The binder covered a surface of a thioesterase superfamily protein from Oscillospiraceae where several strands lie beside a helix. Small and hydrophobic side chains made up much of this patch, with arginines around them.

Target sequence: MEQENRSYTATEEVTPEKTAKAVGSGELEVYATPAMLALMEQAAAACLAPLLKEGETSVGAQIGSTHLSPSPLGATVRATATLLSFDGRTARFAVTAEDDFGKIGEGEHTRAVVGAQRFLQRMREKKPL

Starting design, a helical minibinder of 75 residues: DSERQIQLVIDAVDESDLEPSEKRESKRLLRRLARLGGFASDMQVMIALEWVDDGAGKELINFLEILIEHREAQQ

Binding was never measured; all structures and outcomes here are computed predictions. Each variant was compared with the template, meaning the best design up to that point. Target residues are labelled as such, and all others belong to the binder.

## Variant 1: D53S + A56P

The D53S + A56P change seemed to hurt predicted binding. D53, on helix 3, had formed a salt bridge with target R122, while A56, in the following loop, only grazed target R89. The variant could not be placed reliably on the target, so either the lost charge or the proline's backbone constraint may have been responsible.

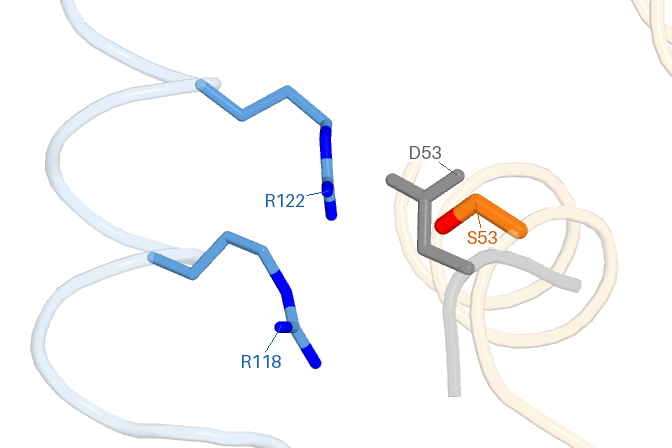
D53S near target R118 and R122, with the old side chain in gray, the new one in orange and target residues in blue. Dashes in these pictures mark polar contacts in a single prediction; the text follows the consensus of the predictions, so the two can differ.

## Variant 2: W51M + E59Q

In the W51M + E59Q variant, predicted recognition of the target was about equal to that of the template, which was kept. W51, on helix 3, had rested against target R89, T90 and A112 and hydrogen-bonded to the backbone of target V113; methionine retained only target R89. On helix 4, Q59 preserved the contacts with target D87 and R89 and added a backbone hydrogen bond to the former. Gains and losses may have cancelled.

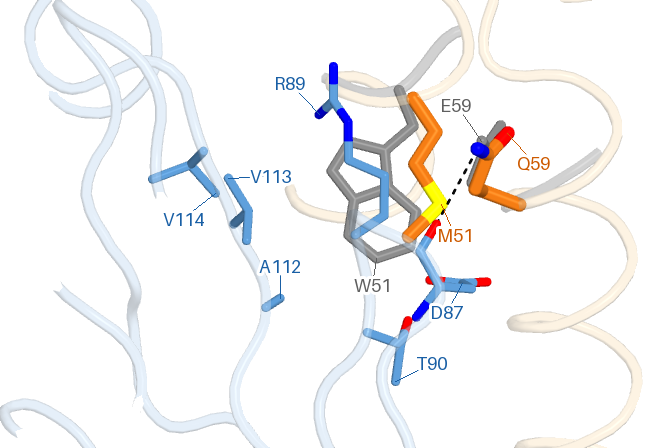
W51M + E59Q with target D87, R89, T90, A112 and V113.

## Variant 3: F63N

F63N yielded a binder predicted to be looser than the template. F63, on helix 4, had made only marginal contact with target T90, yet no dependable binding arrangement emerged without it. That contact explained little, though the ring may have supported the binder's own packing in a way a small polar amide could not.

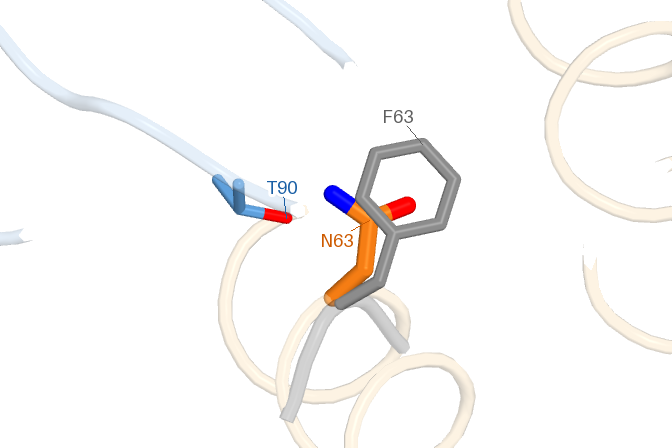
F63N beside target T90.

## Variant 4: E50N

The E50N change appeared to weaken modelled binding. From helix 3, E50 had formed salt bridges with target R118 and R122, touched target V114 and hydrogen-bonded to the backbone of target G115. The variant's position on the target was uncertain, but asparagine was probably too short to span this site.

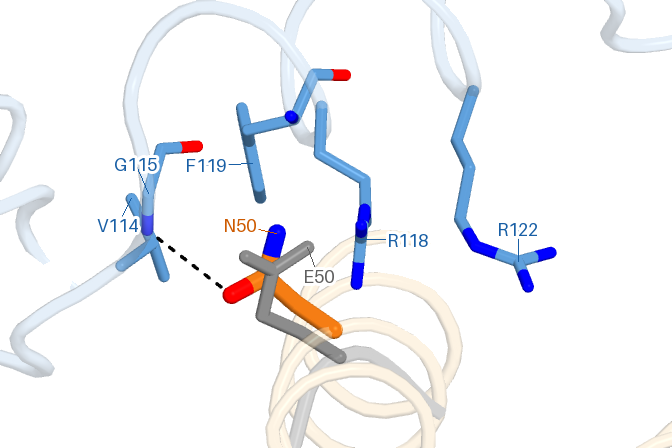
E50N among target V114, G115, R118 and R122.

## Variant 5: A56I

In the A56I variant, computed recognition was poorer than in the template. The loop alanine had scarcely reached target R89, and no reliable contacts could be assigned to isoleucine. A bulky, branched side chain may have fitted the loop badly.

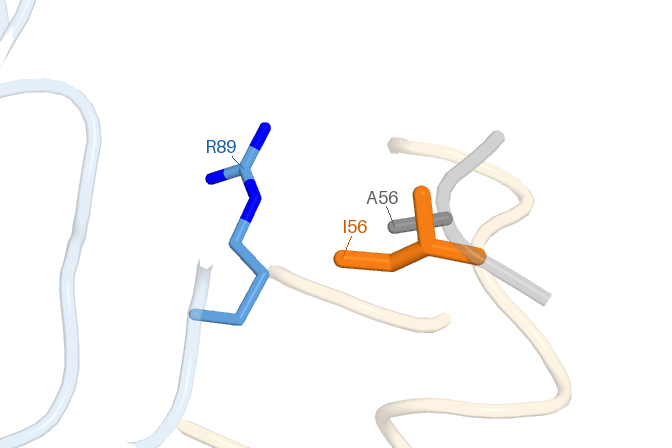
A56I beside target R89.

## Variant 6: W51F

W51F gave a binder predicted to be tighter, and it became the template. Phenylalanine stayed against target R89 but gave up tryptophan's other contacts, including the hydrogen bond. Elsewhere, E50 gained target F119 and I66 on helix 4 gained target T90 and R92, while D54 stopped packing against target R89. The smaller ring may have let both helices settle more favorably.

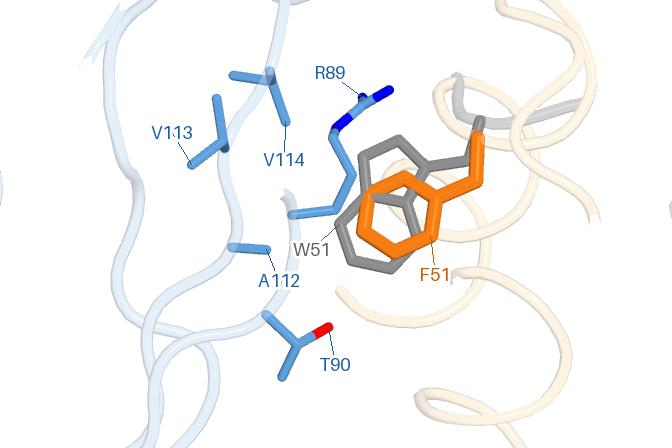
W51F with target R89, T90, A112 and V113.

## Variant 7: E50F

The E50F change was predicted to hurt. The ring kept glutamate's packing against target V114, R118 and F119, but lost both salt bridges and the backbone hydrogen bond, and L49 parted from target R122. New contacts, including those of Q44 and F63 with target A61, apparently did not compensate in this template.

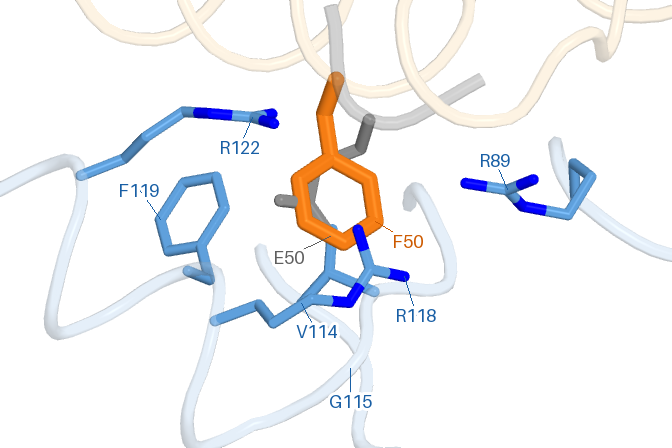
E50F among target V114, R118, F119 and R122.

## Variant 8: F51D + A56Q

With F51D + A56Q, predicted recognition was far poorer than in the template, and no trustworthy complex was obtained. Although aspartate might seem a natural partner for target R89, it removed the ring that had lain against that residue. This was a plausible cause, but the loop substitution could also have contributed.

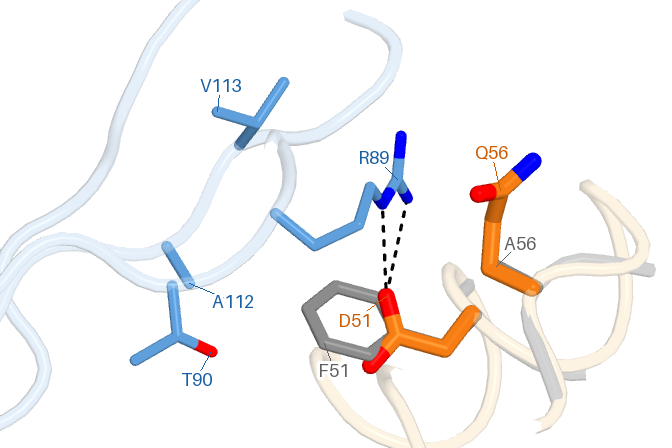
F51D + A56Q near target R89, T90, A112 and V113.

## Variant 9: D42E + F51M

D42E + F51M produced a looser binder in the prediction. On helix 3, E42 added a salt bridge to the existing contact with target K126, and M51 still touched target R89. The contacts did not explain the decline, though flexible methionine may have covered the arginine less well than a flat ring.

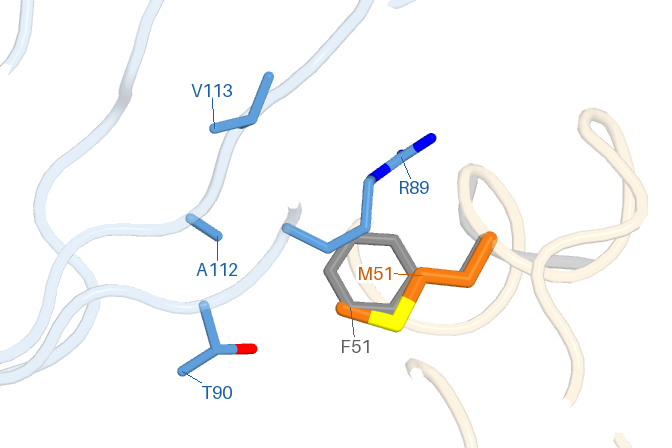
F51M with target R89, T90, A112 and V113.

## Variant 10: H70L

The H70L change seemed to help predicted binding and was carried forward with W51F. Both histidine and leucine at this helix 4 position lay against target Q62, so no new contact accounted for the gain. Leucine may have fitted more snugly or stabilized the helix.

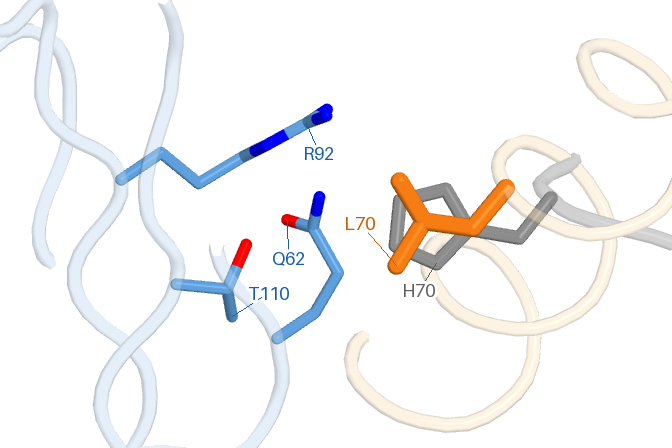
H70L near target Q62, R92 and T110.

## Variant 11: E50F

When E50F was applied to the template containing L70, modelled recognition was far poorer. The salt bridges from position 50 to target R118 and R122 disappeared, as did the hydrogen bond to target G115. Target R122 also lost packing from M46, L49 and position 50, while gaining it from D53. Poorer support for that arginine may have outweighed a new salt bridge between D42 and target K127.

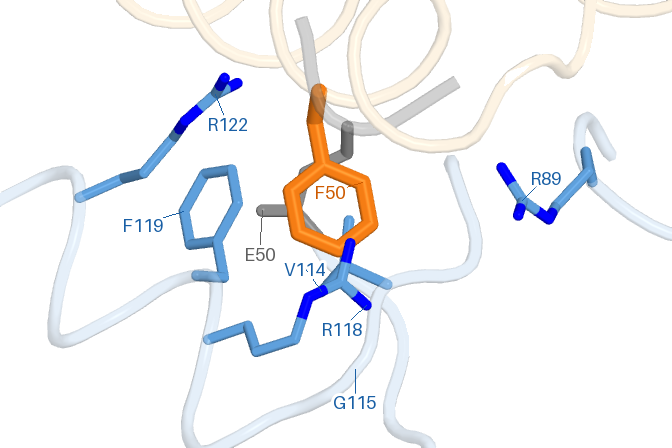
E50F with target V114, G115, R118, F119 and R122.

## Variant 12: D53E

D53E yielded a binder expected to be looser than the template. The longer side chain kept the salt bridge to target R122 and added both packing and a salt bridge with target R118. The contacts therefore looked richer and gave no reason for the result.

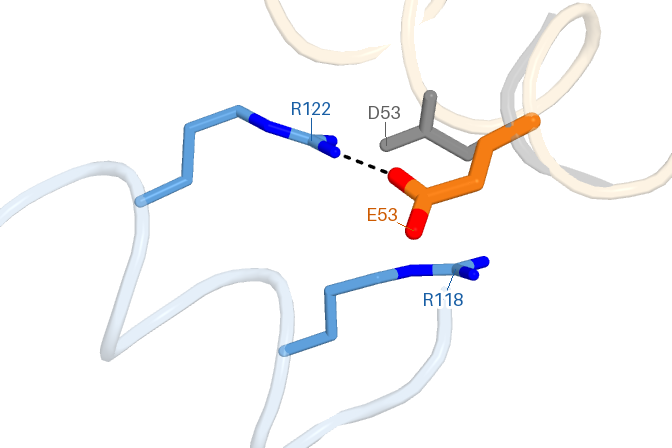
D53E with target R118 and R122.

## Variant 13: Q44H + E50F

The Q44H + E50F change appeared to harm computed binding. On helix 3, H44 retained glutamine's hydrogen bond to the backbone of target A61 and also packed against that residue. F50 again gave up glutamate's polar interactions, while M43, L49 and F51 lost contact with target V59, R122 and A112, respectively. The earlier variants made E50F the likelier cause.

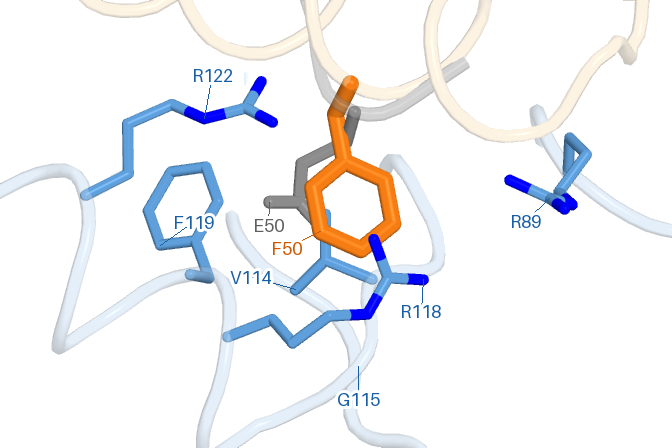
E50F near target V114, R118, F119 and R122.

## Variant 14: Q44H + D53E

In the Q44H + D53E variant, predicted recognition improved, and both substitutions entered the template. H44 added packing against target A61, and E53 bridged target R118 and R122, although I47 and L49 each lost a contact. Since D53E alone had been unfavorable, the comparison pointed to a benefit from histidine, at least alongside E53. Q44H was never tested by itself.

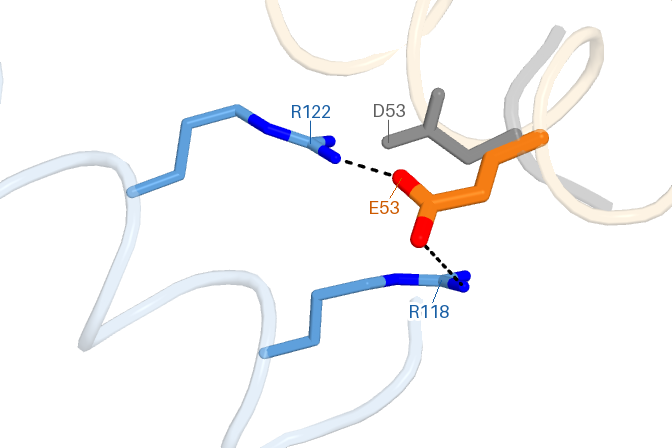
D53E beside target R118 and R122.

## Variant 15: E53K

E53K made a binder that was modelled as looser than the template. Glutamate had paired with target R118 and R122, whereas lysine only brushed the latter. Losing those salt bridges and placing a positive charge beside the arginines probably accounted for the decline.

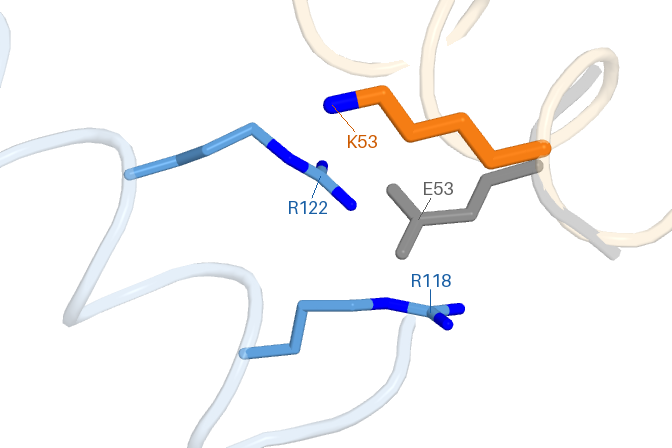
E53K with target R118 and R122.

## Variant 16: E59Q

The E59Q change seemed to reduce predicted affinity. Glutamine still lay against target D87 and R89, but I66 lost its contact with target T90. A negative charge near target R89 may have been useful, an effect that the accompanying substitution or the different template could have masked in variant 2.

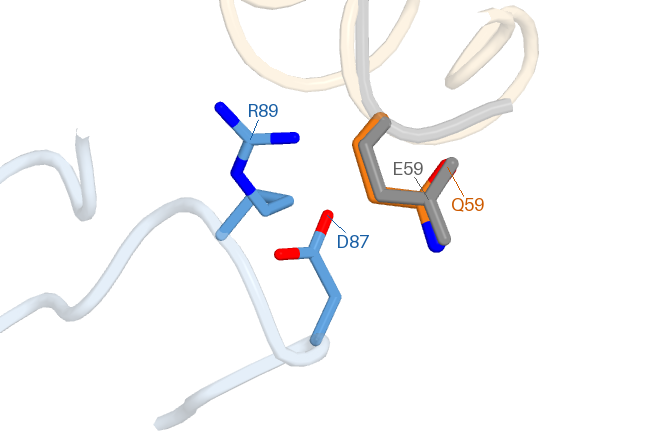
E59Q beside target D87 and R89.

## Variant 17: E19L + E50F

With E19L + E50F, computed recognition improved over the template, and both substitutions were kept. Position 19, in a loop, made no consistent target contact before or after. F50 lost glutamate's polar interactions but packed against target V114, R118, F119 and, unlike in earlier variants, target R122. Some packing by M46, I47 and E53 was lost.

E53 now supplied salt bridges to target R118 and R122, which may have freed position 50 to hold a ring. This fitted the poorer predictions for E50F whenever position 53 was aspartate, but a contribution from E19L could not be separated out.

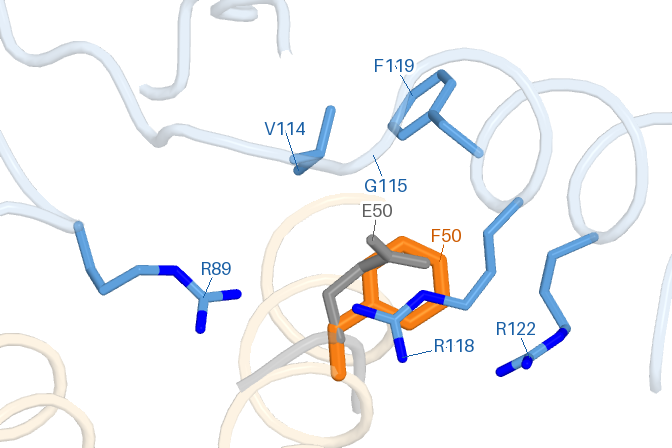
E50F among target V114, R118, F119 and R122.

## The resulting design

Variant 17 was the best design overall and was predicted to be far better than the start. It carried E19L + Q44H + E50F + W51F + D53E + H70L.

Final sequence: DSERQIQLVIDAVDESDLLPSEKRESKRLLRRLARLGGFASDMHVMIALFFVEDGAGKELINFLEILIELREAQQ

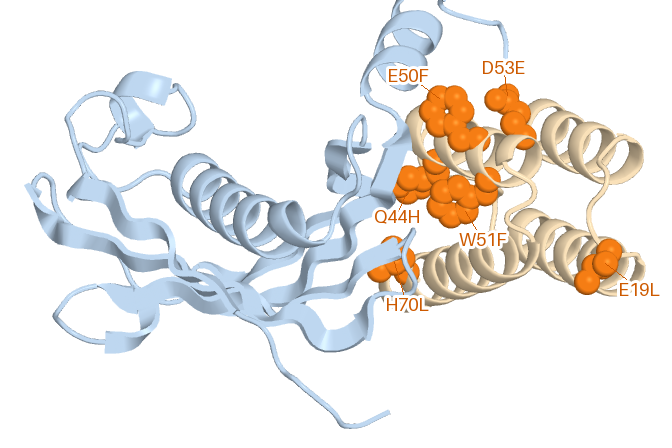
The whole final complex, with the target in pale blue, the binder in pale orange and side chains that differ from the start as orange spheres.

## What the predictions favored

The predictions favored a hydrophobic face on helix 3, bordered by acids that met the target's arginines. M43, M46, I47 and F50 together covered target V59, A112, V114 and F119, while E53 and D54 paired with target R89, R118 and R122. Phenylalanine was preferred at position 51, against target R89, and histidine at position 44, against target A61, when E53 was present. On helix 4, the favored residues were glutamate at 59 and leucine at 70, with N62, I66 and E69 extending the interface over target D87, T90 and R92.

Position 50 depended on its context: glutamate was preferred while position 53 was aspartate, and phenylalanine was favored only in the design that also carried E53, H44 and L19. The predictions argued against asparagine at 50 or 63, a positive charge at 53 and, less certainly, aspartate at 51. Alanine at 56 was best left alone, since every variant that replaced it fared worse.